User: Which surface does the binder cover? The target is RNA 2',3'-cyclic phosphodiesterase from an unclassified Hydrogenobaculum, and the binder has 63 residues.

Target: MRFFIGIFTTKKLEEHVNRLKNEISDAILGKWVEPQNLHITLQFIGDVEESKRINLLYNLEEISKNLSPFTVSYTGIGAFPNTSKPRILWIGISKGANNLKALANKIIKANAKSGIEPESKPFYPHVSICRIHEITSNKIYPFMRKHKDIFFLEEEISKIALVKSSLTSVGPIYTVVEEFYLKGSDVKA

Starting binder: MTKKELDELYDLMFKYFDDEPFEKFIQIYEKYKNSDDPKLKKEFTELFNKVYSQLKELDKKKQ

Modelled complex:
């Protein structure tokens, strides 16, 4: 049973992703992320022992209580591993990227103290939108250049989620285990 | 691992893996293709053996 910690985007970003898909999908043999699955990953956990899963919940509750909501701007199209060999298209984050990095680092450090080993790759905030199997037209390169710095949407990040990923014959299905609201909602109490 | 086995692993990872593991796999896949490092080759062989039969069984059920 696999888990990750992340932030789901609002439906407003879906409209931008649909427009991008309509513009470029004829240049790609691939799999577009379902709208309800658009998210920022803060930490991928993978398989975790039940005792450590309880610590995940505790750590996320403690972190969320002590961190204020912040704004992110979804900006630009990029690719992994790079734009010369695109295998994943993603939407980047400009405003709020450092807040996301700080949040991810807090989560990773807390979970490491609970025996959950961190990933070794650098955190790079993004929203994956398409997984590419094959490029069928060179249109994708000017498409990525055109959208390199395009502003799509600004929104407030006010909650994080522990998400279960269930492997199925059609790929992973995501189920929210629990949502943790950031501080600021409690100011109203 | 043979090229055919690498292509099969790529297709299975592409179809079934979560975004973060797939992103990590893409980076390691590129390193593996360009390296003679025995540790990296062992890591890929172990990944292949661990996931291949499970993912292939899921793929078979879909058909």
């Amino acid at each position: 049973m696999r888990f990750f910690i992340g932030i789901f985007t609002t439906k407003k970003l879906e409209e931008h992703v649909n427009r991008l898909k309509n513009e470029i999908s004829d240049a790609i043999l691939g799999k577009w992320v379902e709208p309800q699955n658009l998210h920022i990953t803060l930490q991928f956990i993978g398989d975790v022992e039940e005792s450590k899963r309880i610590n995940l919940l505790y750590n996320l509750e403690e972190i969320s209580k002590n961190l204020s909501p912040f704004t992110v701007s979804y900006t630009g199209i990029g690719a992994f591993p790079n734009t010369s060999k695109p295998r994943i298209l993603w939407i980047g984050i400009s405003k709020g990227a450092n807040n996301l990095k700080a949040l991810a680092n807090k989560i990773i450090k807390a979970n490491a103290k609970s025996g959950i080993e961190p990933e070794s790759k650098p955190f790079y905030p993004h929203v994956s939108i398409c997984r590419i199997h094959e490029i069928t037209s060179n249109k994708i390169y000017p498409f990525m250049r055109k959208h390199k710095d395009i502003f799509f949407l600004e929104e407030e990040i006010s909650k994080i989620a522990l998400v279960k990923s269930s492997l199925t014959s059609v790929g992973p299905i995501y189920t929210v285990v629990e949502e943790f609201y950031l501080k600021g909602s409690d100011v109203k109490a | 691992m043979t090229k055919k086995e690498l292509d099969e692993l790529y297709d299975l990872m592409f179809k079934y893996f979560d975004d973060e593991p797939f992103e990590k796999f893409i980076q390691i896949y590129e390193k593996y293709k360009n390296s003679d490092d025995p540790k990296l080759k062992k890591e890929f062989t172990e990944l292949f053996n661990k996931v291949y039969s499970q993912l292939k069984e899921l793929d078979k059920k879909k058909q």

Expert: It covers a face of strands and loops, where the target's basic K31, R87 and R131 lie among the hydrophobic F44, F80, I88 and L167. The binder meets it mainly with its first two helices and their connecting loop. All structures and binding effects here are computed, and only experiments could confirm them.

User: True or false: changing the binder's F to N at position 22 and E to L at position 23 affects binding very little.

Expert: False; predicted binding deteriorates sharply. F22 rests against the target's I88 and R131, while E23 pairs with K121 and hydrogen-bonds to H126 and S128. The variant has no reliable docked arrangement, and either mutation could be responsible.

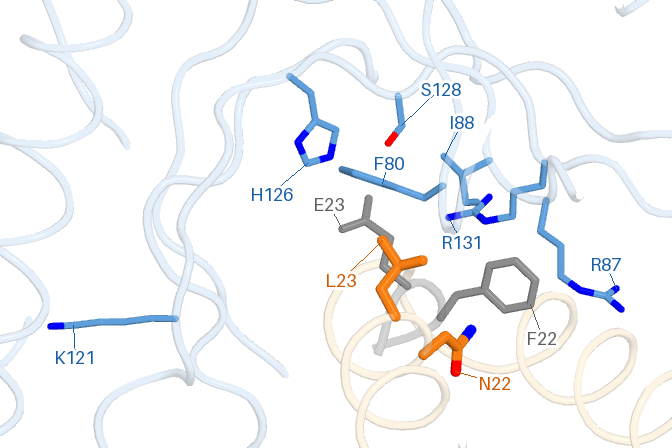
F to N at position 22 and E to L at position 23 near the target's I88, H126 and R131, with old side chains gray, new ones orange and target residues blue. Dashes in these pictures mark polar contacts in a single prediction; the text follows the consensus of the predictions, so the two can differ.

User: Summarise the consequence of I to V at position 26.

Expert: Enhanced predicted binding, so V26 is carried forward. In the second helix, I26 touches the target's P81, R87 and I88, whereas V26 initially keeps only R87. The binder's Q27 and E30 now reach P81, so the shorter side chain may let the helix settle closer.

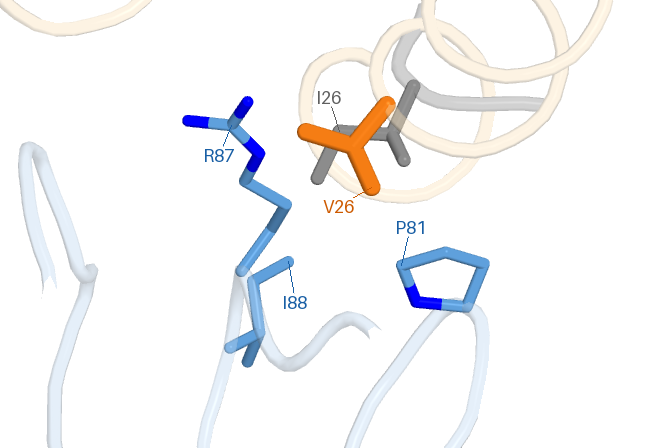
I to V at position 26, with the target's P81, R87 and I88.

User: Suppose someone swapped in F to V at position 14 and E to D at position 30. Would that be an upgrade?

Expert: Yes, a predicted upgrade, and both stay. V14 gives up the ring's packing against the target's G30, K31, I132 and H133 but keeps its backbone hydrogen bond to R131. D30 forms salt bridges with K85 and R87, where E30 has one only with R87. Their contributions cannot be separated.

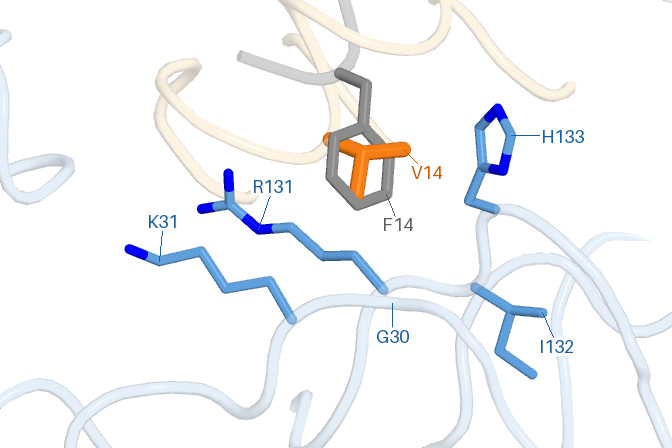
F to V at position 14, with the target's K31, R131 and H133.

User: Does the variant with Y to A at position 10 hold on more tightly?

Expert: Seemingly not; its predicted grip loosens greatly. In the first helix, Y10 lies against the target's R87 and H133 and hydrogen-bonds to R87 and the I132 backbone. Alanine keeps none of this, suggesting that the ring is an anchor.

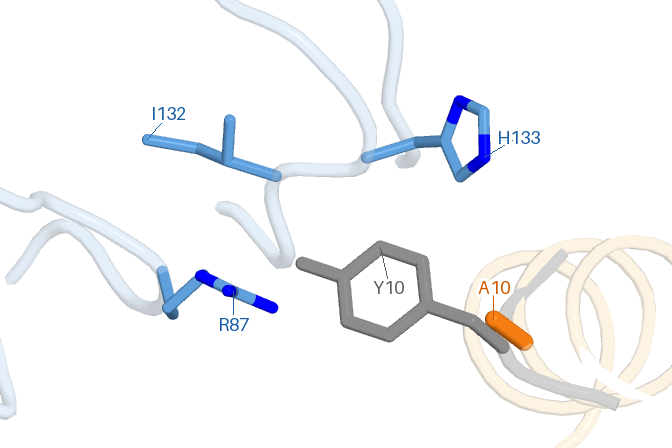
Y to A at position 10, with the target's R87, I132 and H133.

User: True or false: binding changes very little with F to L at position 17, P to S at 21, K to Y at 33 and Q to E at 54.

Expert: False; predicted binding improves, and all four join the best design so far. In the loop, L17 loses contact with the target's L167 but retains its backbone bond to R131. S21 only grazes F44, which P21 presses against, and the neighbouring E20 gains contact with F4. Y33 and E54 make no lasting contact. No single mutation can take the credit.

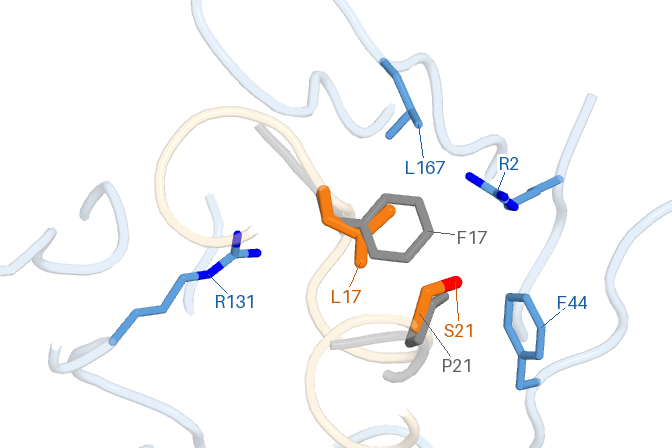
F to L at position 17 and P to S at position 21, with the target's F44, R131 and L167.

User: Summarise the consequence of Y to M at position 29 with K to A at position 62.

Expert: Essentially unaltered predicted binding, so neither is kept. M29 leaves the target's R87, and A62, near the binder's end, settles against S169. The binder's Y10 and D30 also lose their polar bonds to R87, which suggests these are dispensable.

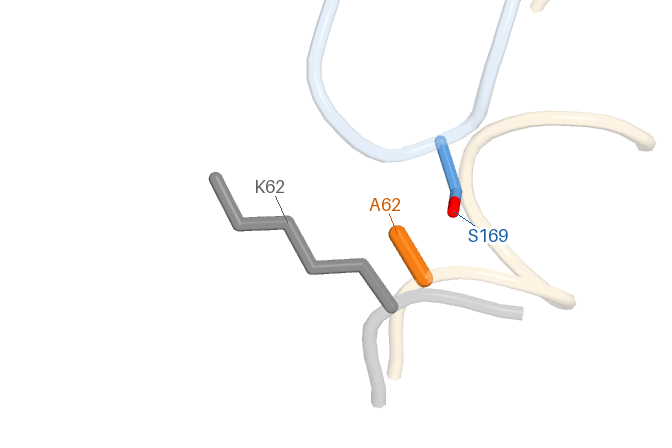
K to A at position 62, with the target's S169.

User: Suppose someone swapped in Y to L at position 10, V to D at 14, L to K at 17 and Y to E at 29. An upgrade?

Expert: No, a large predicted downgrade. D14 and E29 form salt bridges with the target's R131 and R87, but L10 loses its hold, K17 trades the backbone bond to R131 for other contacts, and the binder shifts. Losing Y10 is a plausible cause, though it is not isolated here.

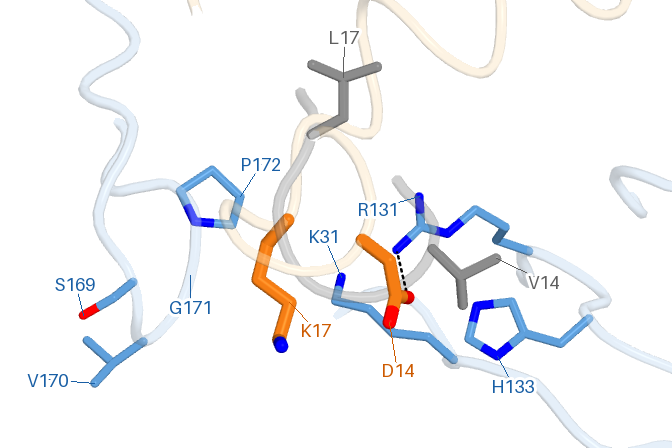
V to D at position 14 and L to K at position 17, with the target's K31, R131 and V170.

User: Does the variant with D to W at position 18 hold on more tightly?

Expert: Seemingly not; its modelled grip is far looser. The loop's D18 pairs with the target's R2 and touches L167. Tryptophan instead reaches E34, R131 and P172, while the binder's D19 loses its contacts with H39, R131 and Y174. The uncharged bulk probably disrupts this polar network.

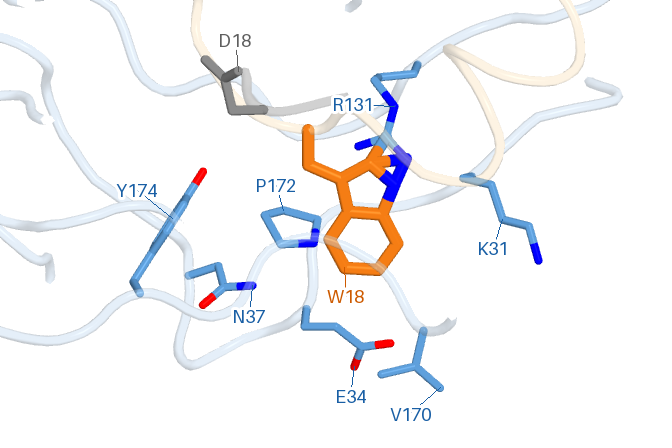
D to W at position 18, with the target's E34, R131, P172 and Y174.

User: True or false: binding changes very little with Y to K at position 10, K to M at 24, K to R at 61 and K to E at 62.

Expert: False; predicted binding deteriorates greatly. K10 keeps only the target's H133, and its positive charge may sit poorly near R87. M24 exchanges a salt bridge with E119 for contact with F44, while R61 and E62 lose faint contacts with S169.

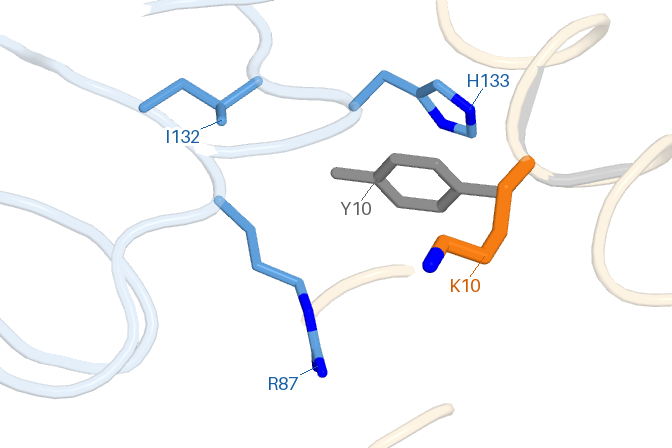
Y to K at position 10, with the target's R87, I132 and H133.

User: Summarise the consequence of K to V at position 24.

Expert: Binding is predicted to stay about level, and K24 remains. Valine drops the salt bridge to the target's E119 without replacing it. That pair seems to add little, so its loss probably does not explain the previous trial.

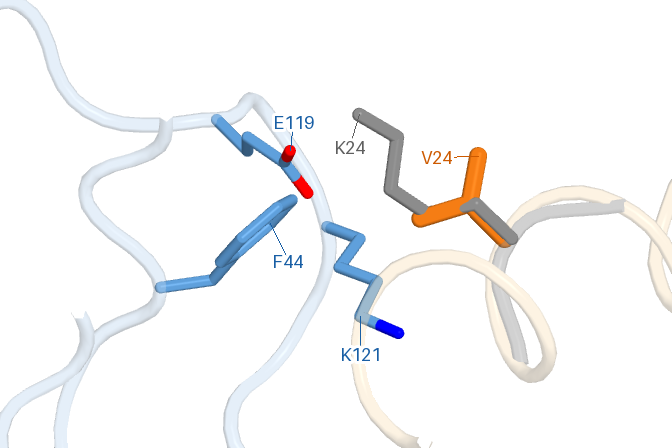
K to V at position 24, with the target's F44, E119 and K121.

User: Suppose someone swapped in D to E at position 18 and F to M at position 22. An upgrade?

Expert: No, a steep predicted downgrade, with no trustworthy placement of the binder. Glutamate preserves the charge that pairs with the target's R2, and methionine stays hydrophobic like the ring against I88. Length or shape may therefore matter at one or both positions.

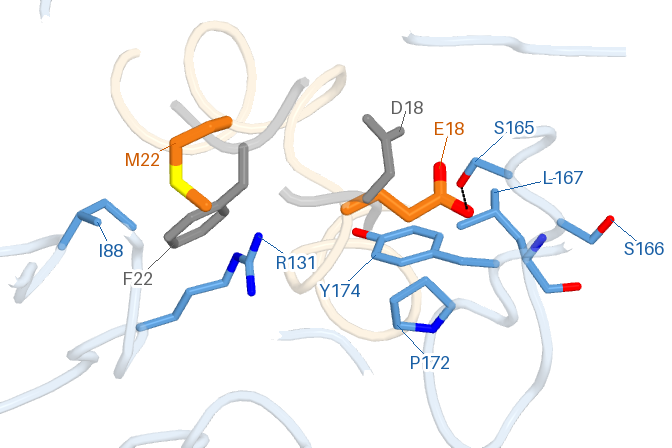
D to E at position 18 and F to M at position 22, with the target's I88, R131 and L167.

User: Does the variant with Y to M at position 10 and L to S at position 58 hold on more tightly?

Expert: Seemingly not; its predicted grip weakens greatly. M10 still touches the target's R87 and H133 but lacks tyrosine's flat ring and hydrogen bonds. In the third helix, S58 only brushes L167 and T168, where leucine packs. Both losses may count.

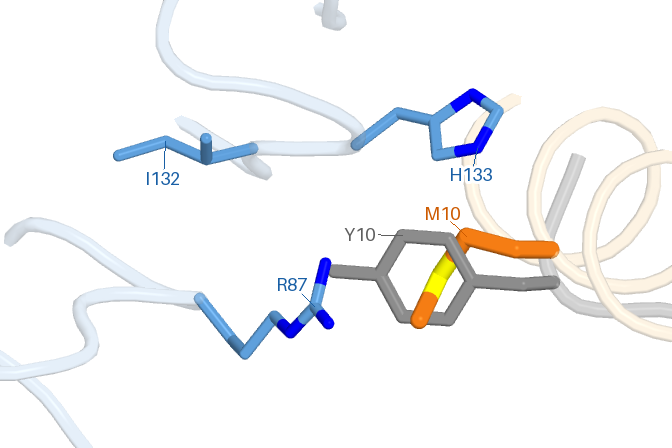
Y to M at position 10, with the target's R87, I132 and H133.

User: True or false: S to K at position 53 changes binding very little.

Expert: True, as predicted, and it is not kept. Neither side chain at this third-helix position makes sustained contact with the target.

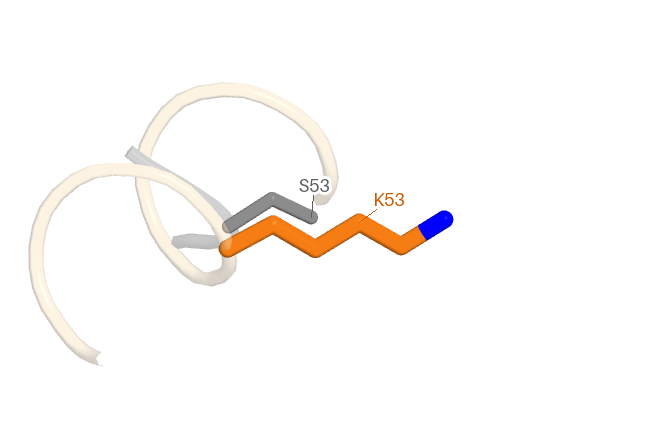
S to K at position 53, with no target residue close enough to draw.

User: Summarise the consequence of M to L at position 13.

Expert: Reduced predicted binding. Both residues bond to the target's R131 through their backbone, but the binder's Y10 and D11 lose hydrogen bonds to R87 and H133. Branched leucine might nudge the first helix, though the contacts leave the cause uncertain.

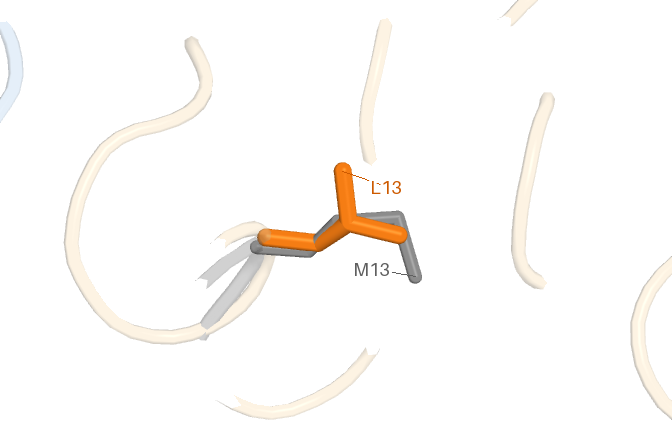
M to L at position 13, with no target residue near enough to show.

User: Suppose someone swapped in D to S at position 11 and Y to M at position 29. An upgrade?

Expert: No, more of a wash in the predictions, so neither stays. S11 loses the hydrogen bond to the target's H133, and M29 again leaves R87. The Y10 hydrogen bond to R87 goes too, so those lost bonds alone seem unlikely to explain the previous trial.

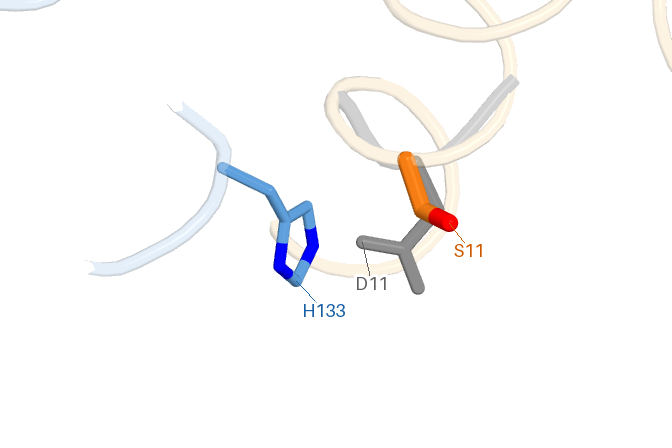
D to S at position 11, with the target's H133.

User: Does the variant with M to E at position 13, E to D at 23, Y to A at 29 and D to N at 30 hold on more tightly?

Expert: Seemingly not; its predicted grip loosens. The shorter D23 pairs with the target's K121 but loses the hydrogen bonds to H126 and S128. A29 and N30 let go of R87, while E13 keeps the backbone bond to R131. No one mutation can be blamed.

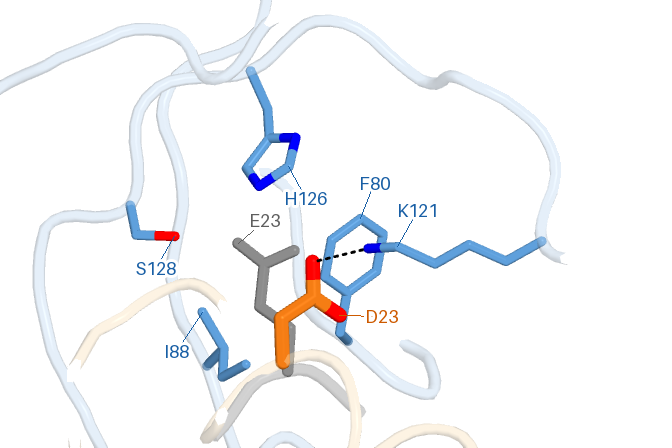
E to D at position 23, with the target's K121, H126 and S128.

User: Which design is best overall, and what does this target want?

Expert: The best carries V14, L17, S21, V26, D30, Y33 and E54, and is predicted to bind far better than the start.

Final binder: MTKKELDELYDLMVKYLDDESFEKFVQIYDKYYNSDDPKLKKEFTELFNKVYSELKELDKKKQ

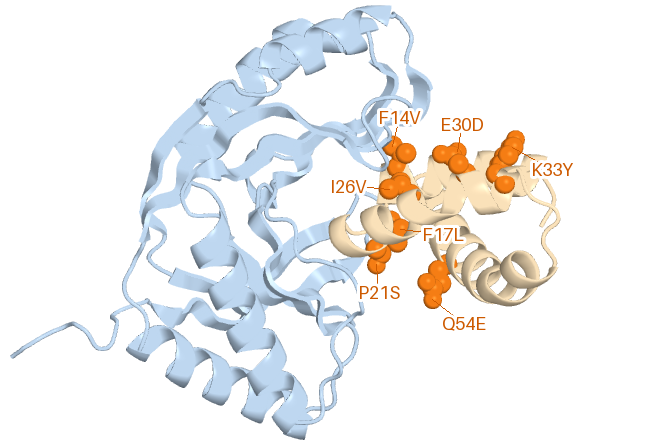
The final complex, target pale blue and binder pale orange, with side chains that differ from the start as orange spheres.

The predictions favor tyrosine at binder position 10 against the target's R87 and H133, a small acid at 18 near R2, methionine at 13 and a compact valine at 26. Backbone bonds from binder positions 13, 14 and 17 hold the target's R131, and the acidic D19 and E20, never varied, engage R131, H39 and T41.

They also favor keeping the binder's aromatic F22 against I88, its long acidic E23 reaching H126 and S128, and its hydrophobic L58 against L167, although these were changed only in combinations. Positions 11, 24, 29, 53 and 62 appear tolerant. The changes to avoid are removing the Y10 ring, putting bulk at 18 and replacing M13 with leucine.